# Sequence changes in a nanobody directed at a Bacteriovoracales DnaA N-terminal domain-containing protein

An isoleucine in a target helix, where the nanobody's CDR1 and CDR2 loops converged, was the most distinctive residue of the site. The target was a DnaA N-terminal domain-containing protein from Bacteriovoracales, possibly represented by just one domain. All structures and binding outcomes were computed predictions rather than measurements.

Target sequence: MGYSTKQAEDRLKRSINHRLKEILNTERDNPVLKAQHSWSIVSEQLRFILGEEVHRQWFQKAKPLVLNNKILILQTHSTFAAQWINTHYQELVENLLKSQDRNLSCFFIAPKKTTRKSHFCSK

Starting binder: QVQLQESGGGLVQAGGSLRLSCAASGTIFNILAMGWYRQAPGKERELVASIFNNGLLIYADSVKGRFTISRDNAKNTVYLQMNSLKPEDTAVYYCAVHKILNRRTGRLYKYWGQGTQVTVSS

Here is the predicted structure of the unmutated complex.
């Protein structure tokens, strides 16, 4: 029962915990990961508040792109969805974001139009 | 349709308190959030406080720590307790409700009360 298994396990656990803290701090400063984290919270709140069907229709496919200078940029699945959400839901979503940080705001953008035409694909 | 009836406004000296009430009636199912907005002369209407159907509370920075929003679900009434009032709190205060009109499409509508005047003198 010397200095064996228990002490080795304790030192290993401390080493793993230290490394996890280093990884988390690095990811905390990443504006893409910050956007993903912030949106995951709001998207879950929207699912509860609006219900599954409305959430699936407008928000489930929304893609958090970046959180920079307190502005969360989200890409929607279509131009129509961006217009609809910005017209009808933008205030509601921003109010939920402000529960995380009172200076946060958001903006929903349309997907970029695809210029890769089908004639570049093998049929 | 939702009808909103505000009460509790008035004139008060700086440092004083007021309690606003807003009772909702009509088709009150599917209400997602109830809250208070205010509009001072020459300024845009701004959010003061809101309470969501999941219990989340939102406050404007200028009122945090001084104002408290609460809801009585049995009476479908939202309250705004305003303490330590300042002259810059002078405004017409509006009750507002967000409601889903159609769960299939998620059409969202906001209903407004008529407003109640709050005047804070120095």
């Amino acid at each position: 029962m010397g200095y064996s298994t228990k002490q080795a396990e304790d030192r290993l656990k401390r080493s793993i915990n230290h490394r996890l803290k280093e990884i988390l701090n690095t990811e905390r400063d990443n504006p893409v990961l910050k956007a993903q984290h912030s949106w995951s919270i709001v998207s879950e709140q929207l699912r509860f508040i609006l219900g599954e069907e409305v959430h699936r229709q407008w928000f489930q496919k929304a893609k958090p792109l970046v959180l920079n200078n307190k502005i969360l940029i989200l890409q929607t699945h279509s131009t129509f969805a961006a217009q609809w959400i910005n017209t009808h839901y933008q205030e509601l979503v921003e109010n939920l974001l402000k529960s995380q940080d009172r200076n946060l705001s958001c903006f929903f953008i349309a997907p970029k139009k695809t210029t890769r035409k089908s004639h570049f694909c093998s049929k | 349709q939702v009808q909103l009836q505000e009460s509790g406004g008035g004139l008060v000296q700086a440092g004083g308190s007021l309690r606003l009430s807003c009772a909702a009636s009509g088709t009150i199912f599917n209400i997602l959030a109830m809250g208070w907005y205010r509009q001072a002369p020459g300024k845009e209407r701004e959010l003061v406080a809101s309470i969501f159907n999941n219990g989340l509370l939102i406050y404007a920075d200028s009122v945090k720590g001084r104002f408290t929003i609460s809801r009585d679900n049995a009476k479908n009434t939202v309250y705004l307790q305003m303490n330590s009032l300042k002259p810059e709190d002078t405004a017409v205060y509006y009750c507002a409700v967000h409601k889903i009109l159609n769960r299939r499409t998620g059409r969202l509508y906001k209903y407004w009360g008529q407003g109640t005047q709050v005047t804070v003198s120095s």

Residues were numbered sequentially along each chain, not by an antibody scheme. Initially, binder Leu32, Phe52, Asn53 and Asn54 surrounded target Ile49, while the CDR3 backbone hydrogen-bonded to target Trp58 and Tyr89. Binder Asp61 and Lys110 formed salt bridges with target Arg102 and Glu91, respectively. Each mutant was compared with its parent, the best design up to that point, and was discarded unless it improved on it.

## 1. N53D+L56R+I100V+R107I

With N53D+L56R+I100V+R107I, binding was expected to decrease relative to the parent. Binder Asn53 had rested on target Ile49, whereas Leu56 and Arg107 had only grazed the target and Ile100 had made no consistent contact. The mutant could not be placed reliably, and no single change could be blamed.

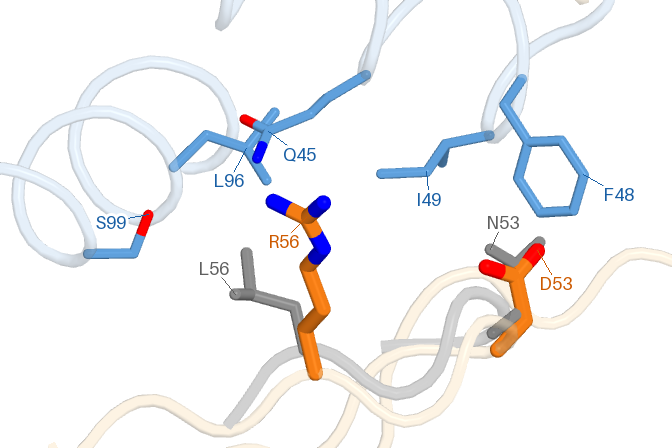
L56R and N53D, overlaid on the parent's pose, with old side chains in gray, new ones in orange, and target Gln45, Phe48, Ile49, Leu96 and Ser99 in blue. Dashes in these pictures mark polar contacts in a single prediction; the text follows the consensus of the predictions, so the two can differ.

## 2. L108S

L108S rendered the binder far less potent in predicted binding. Binder Leu108 had lain against target Tyr89 and Leu92, and the serine mutant had no dependable binding geometry. This parent may have relied on that nonpolar contact.

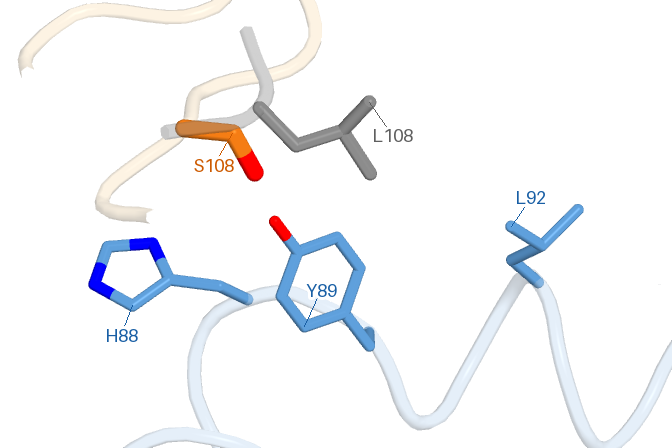
L108S beside target His88, Tyr89 and Leu92.

## 3. F52Y

As for F52Y, the binder ended up binding better in the model, and the mutant became the parent. Binder Tyr52 kept the ring's contacts with target Ile49 and Leu92, gave up Leu96 and hydrogen-bonded to Asn95. Binder Leu32 also reached target Leu50. The added hydroxyl plausibly suited the polar edge of this hydrophobic patch.

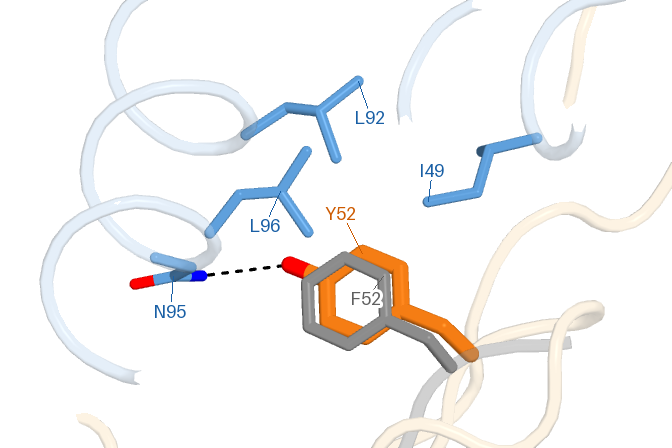
F52Y among target Ile49, Leu92, Asn95 and Leu96.

## 4. R107N

R107N was predicted to disfavor complex formation. Binder Arg107 had only brushed target Trp84, His88 and Tyr89, whereas Asn107 settled against Trp84. However, binder Leu32 lost target Leu50 and binder Leu56 lost target Ser99, which may have outweighed the local gain.

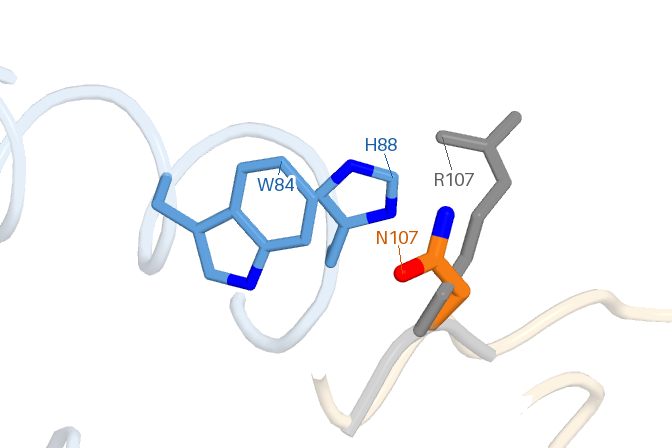
R107N near target Trp84 and His88.

## 5. I100N+T105L+G106P+L108V

The binder received I100N+T105L+G106P+L108V, and the computed outcome was a steep decline in binding. In the parent, binder Ile100 and Leu108 had covered target Leu50 and Tyr89, and the backbones of binder Thr105 and Gly106 had bonded to target Trp58 and Tyr89. No reliable arrangement emerged for the mutant. Proline may have distorted the loop, but its effect was not isolated.

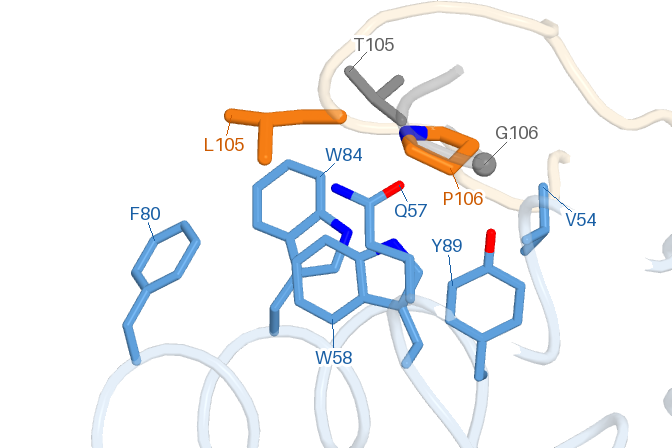
T105L and G106P with target Val54, Gln57, Trp58, Phe80, Trp84 and Tyr89.

## 6. N53H

Once N53H was introduced, binding was expected to fall sharply. Binder His53 preserved asparagine's hydrogen bond to the target Ile49 backbone but no longer packed against that residue. Binder Asn54 lost target Phe48 and Ile49, and binder Tyr52 lost its bond to target Asn95. The larger ring probably displaced CDR2, and new contacts from binder Tyr37, Leu47 and Leu56 did not compensate.

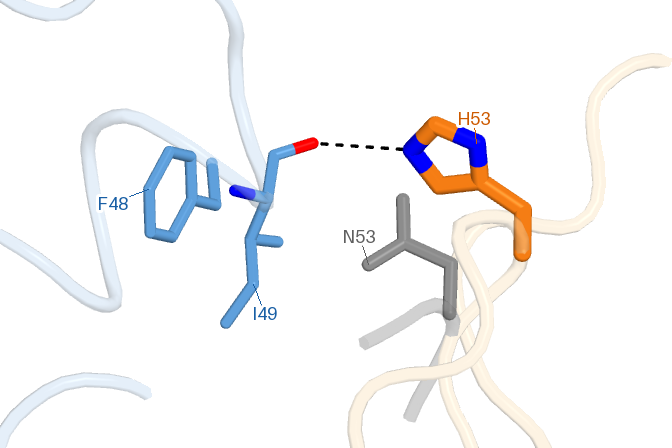
N53H next to target Phe48 and Ile49.

## 7. G106F

G106F left the binder much weaker in the prediction. The backbone of binder Gly106 had hydrogen-bonded to target Tyr89, and the mutant's position on the target was uncertain. The loop probably needed either glycine's small size or its freedom to adopt unusual backbone angles.

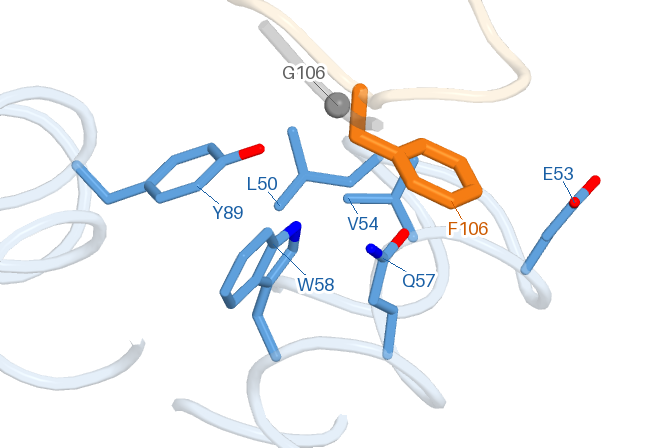
G106F, overlaid on the parent's pose, with target Leu50, Val54, Gln57, Trp58 and Tyr89.

## 8. L108S

As for L108S, now made alongside Tyr52, predicted binding improved, and the change was carried forward. Like the leucine, binder Ser108 contacted target Tyr89, but it added hydrogen bonds involving the side chain and backbone of target His88. Binder His98 also bonded to that backbone.

Only F52Y distinguished this parent from the one in which L108S had fared so poorly. Here Leu108 no longer lay against target Leu92, so replacing it may have cost less.

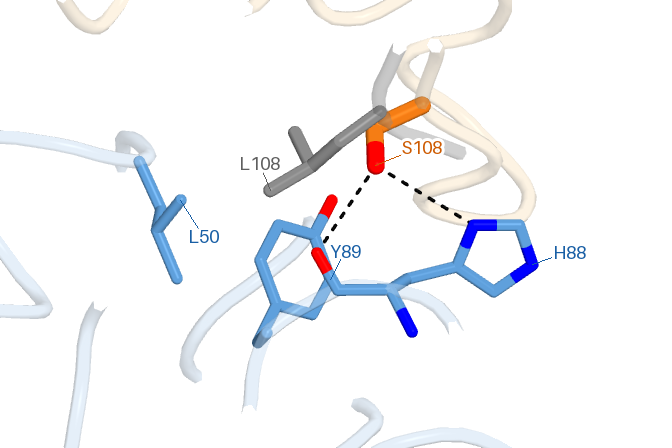
L108S with target Leu50, His88 and Tyr89.

## 9. L32S+I58G+H98S+K110T

L32S+I58G+H98S+K110T was predicted to disfavor complex formation strongly. The changes shortened the binder side chains that had engaged target Ile49 and Leu50 (Leu32), Asn95 (Ile58), His88 and Tyr89 (His98), and Glu91 (Lys110). The model found no convincing placement, perhaps because packing and a salt bridge were removed together.

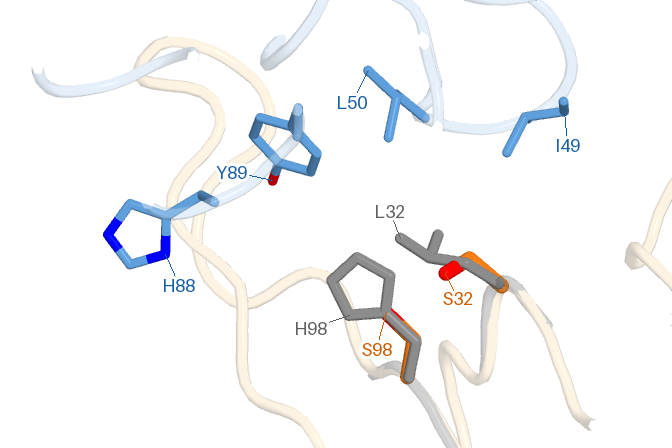
H98S and L32S, overlaid on the parent's pose, with target Ile49, Leu50, His88 and Tyr89.

## 10. N54S+L56S+H98I+R107Y

The changes N54S+L56S+H98I+R107Y brought a large decline in computed binding. Binder Asn54 had contacted target Phe48 and Ile49, binder Leu56 had met target Ser99, and binder His98 and Arg107 had both engaged target His88. Isoleucine could not supply histidine's side-chain hydrogen bond, but without a trustworthy structure or separate mutants the cause remained unresolved.

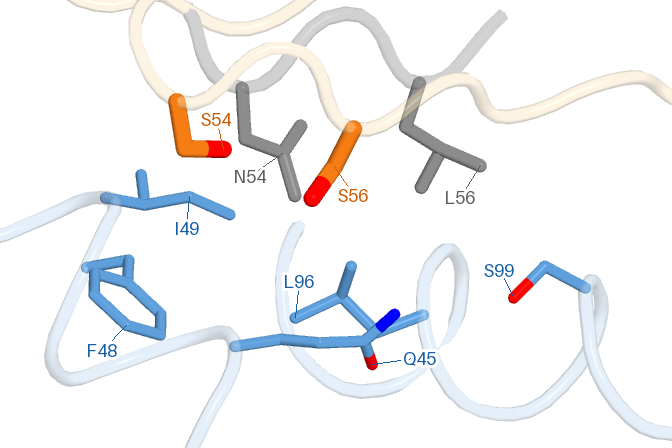
N54S and L56S near target Gln45, Phe48, Ile49, Leu96 and Ser99.

## 11. T105L

With T105L, binding was expected to drop far below that of the parent. Binder Leu105 retained the backbone bond to target Trp58 and added both packing and a backbone bond to target Trp84, while binder Ile100 lost target Leu50. These contacts did not readily explain so large a decline.

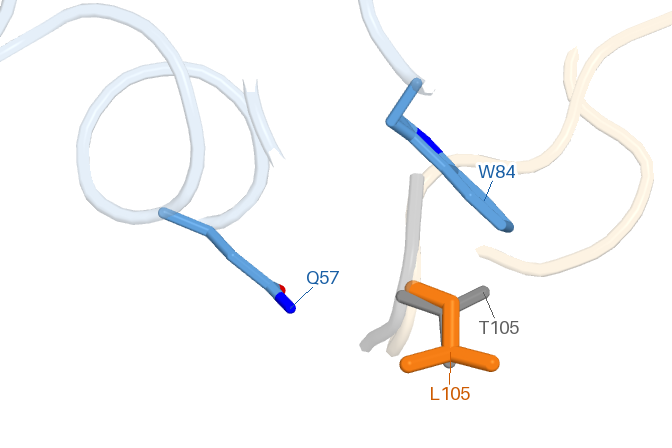
T105L beside target Gln57 and Trp84.

## 12. I28T+L32Y+T105L+R107N

I28T+L32Y+T105L+R107N rendered the binder more potent in predicted binding, and the mutant became the parent. Binder Thr28, like the isoleucine before it, made no persistent contact, and Tyr32 took over leucine's place on target Ile49 and Leu50. Binder Leu105 and Asn107 both leaned on target Trp84, which gained a hydrogen bond with the binder Gly106 backbone. Target His88 lost its contact with binder position 107 and its backbone bonds to binder His98 and Ser108, although Ser108 now packed against it.

T105L and R107N had each been unfavorable alone in earlier parents. Their effects therefore appeared to depend on context, and no single change could be credited.

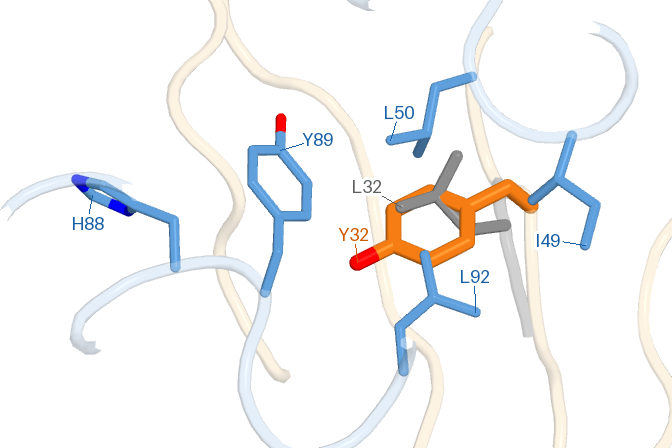
L32Y with target Ile49, Leu50, His88, Tyr89 and Leu92.

## 13. N54H

As for N54H, the binder ended up binding worse in the model. Binder Asn54 had spanned target Phe48 and Ile49, but His54 reached only Phe48, and binder Leu56 lost target Ser99. The ring seemed to fit less closely against this helix.

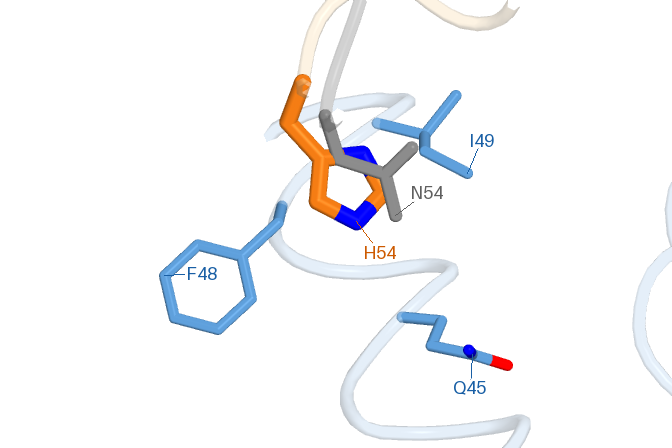
N54H near target Gln45, Phe48 and Ile49.

## 14. S108N

S108N was predicted to disfavor complex formation markedly. Binder Asn108 kept its main-chain bond to target His88 and added a bond to that residue's backbone, but lost serine's packing against target His88 and Tyr89. The bond between binder Gly106 and target Trp84 also disappeared, suggesting that the longer side chain shifted CDR3.

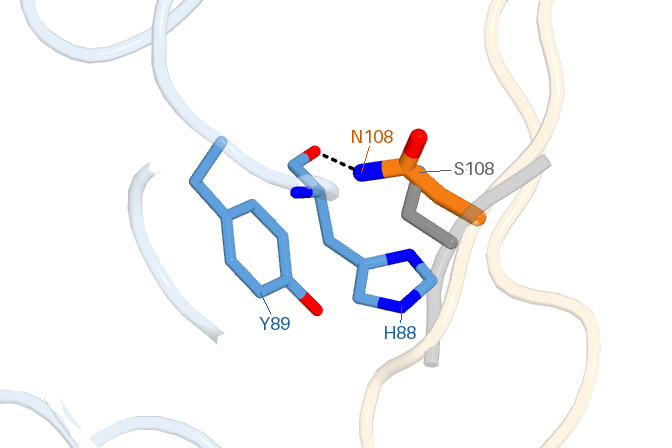
S108N beside target His88 and Tyr89.

## 15. N53W

The binder received N53W, and the outcome was a severe decline in predicted binding. Binder Asn53 had nestled against target Ile49 and bonded to its backbone, whereas the mutant could not be positioned with confidence. The indole was probably too bulky for so close an approach.

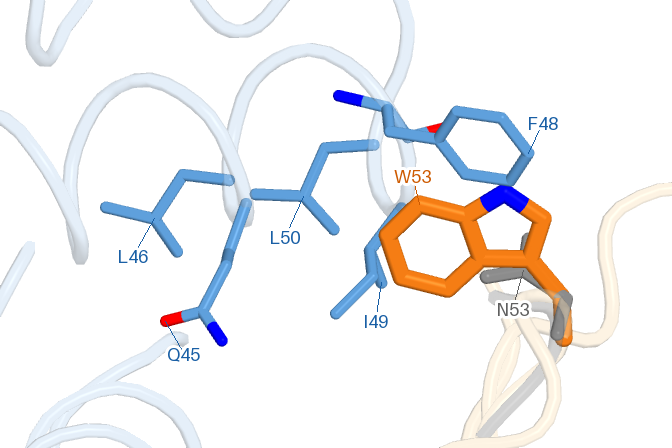
N53W, overlaid on the parent's pose, with target Gln45, Leu46, Phe48, Ile49 and Leu50.

## 16. N53H

When N53H was made in this parent, binding was again expected to decrease greatly. Binder His53 lost the hydrogen bond to the target Ile49 backbone and merely skimmed Phe48 and Ile49. Binder Leu56 lost target Ser99, although binder Asp61 gained packing against target Arg102. The repeated decline suggested a need for asparagine's compact amide.

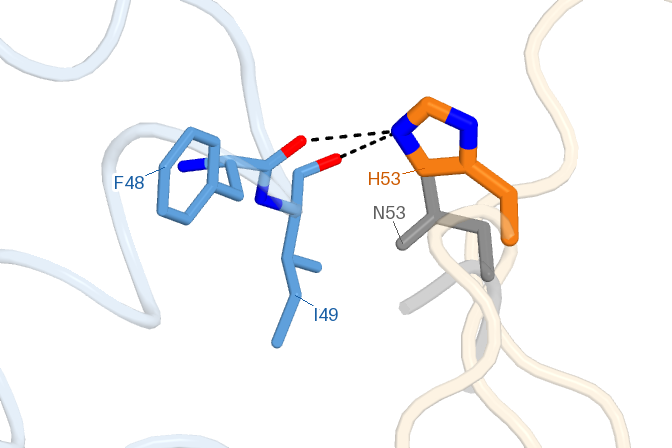
N53H with target Phe48 and Ile49.

## 17. N107L

N107L made the binder less potent in computed binding. Binder Leu107 kept asparagine's contact with target Trp84 and added His88, but binder Leu105 lost Trp84 and binder Ile100 lost target Leu50. The nearby leucines may have competed for the same tryptophan surface.

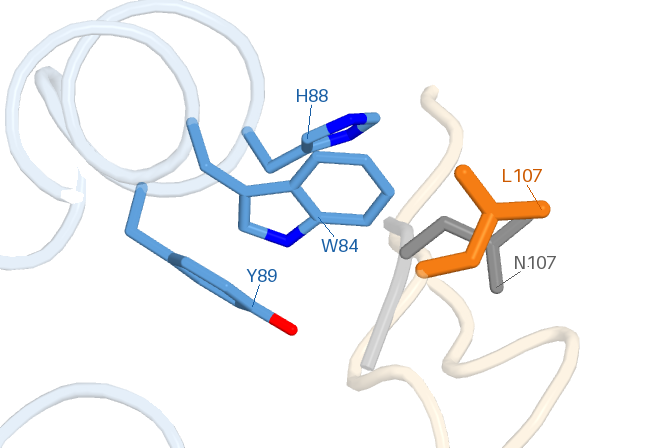
N107L near target Trp84, His88 and Tyr89.

## Final design and the target's preferences

The best design was mutant 12, which carried I28T+L32Y+F52Y+T105L+R107N+L108S. It was predicted to bind far better than the starting binder, with a confidently modelled interface.

Final binder: QVQLQESGGGLVQAGGSLRLSCAASGTTFNIYAMGWYRQAPGKERELVASIYNNGLLIYADSVKGRFTISRDNAKNTVYLQMNSLKPEDTAVYYCAVHKILNRRLGNSYKYWGQGTQVTVSS

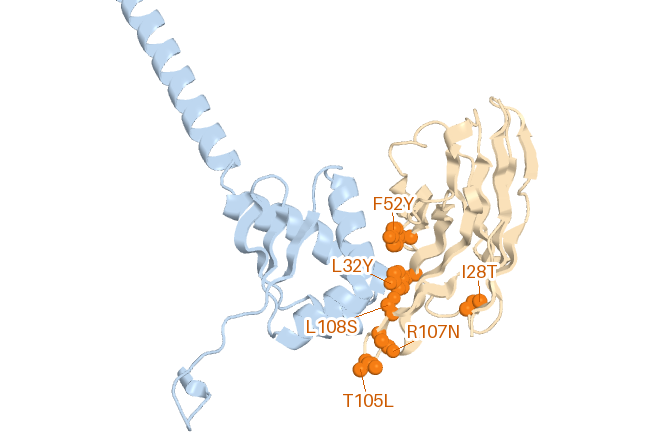
The whole final complex, with the target in pale blue, the binder in pale orange and the side chains that differ from the start as orange spheres.

The predictions favored covering target Ile49, Leu50 and Leu92 with large side chains at binder positions 32 and 52. Leucine and tyrosine both served at 32, while tyrosine was preferred at 52, where it also bonded to target Asn95. Compact asparagines suited binder positions 53 and 54, against target Phe48 and Ile49.

In CDR3, they favored backbone hydrogen bonds to target Gln57, Trp58, Trp84, His88 and Tyr89, with glycine at binder position 106 and, once Tyr52 was present, serine at 108. Binder Leu105 and Asn107 were favored against target Trp84 only as part of a combined change. Binder Asp61 and Lys110 retained their salt bridges to target Arg102 and Glu91, although neither was tested alone.

The predictions argued against rings at binder positions 53, 54 and 106, leucine at 107 alongside Leu105, asparagine at 108, and shortening several interface side chains at once. New contacts gained at the expense of existing ones often failed to improve predicted binding.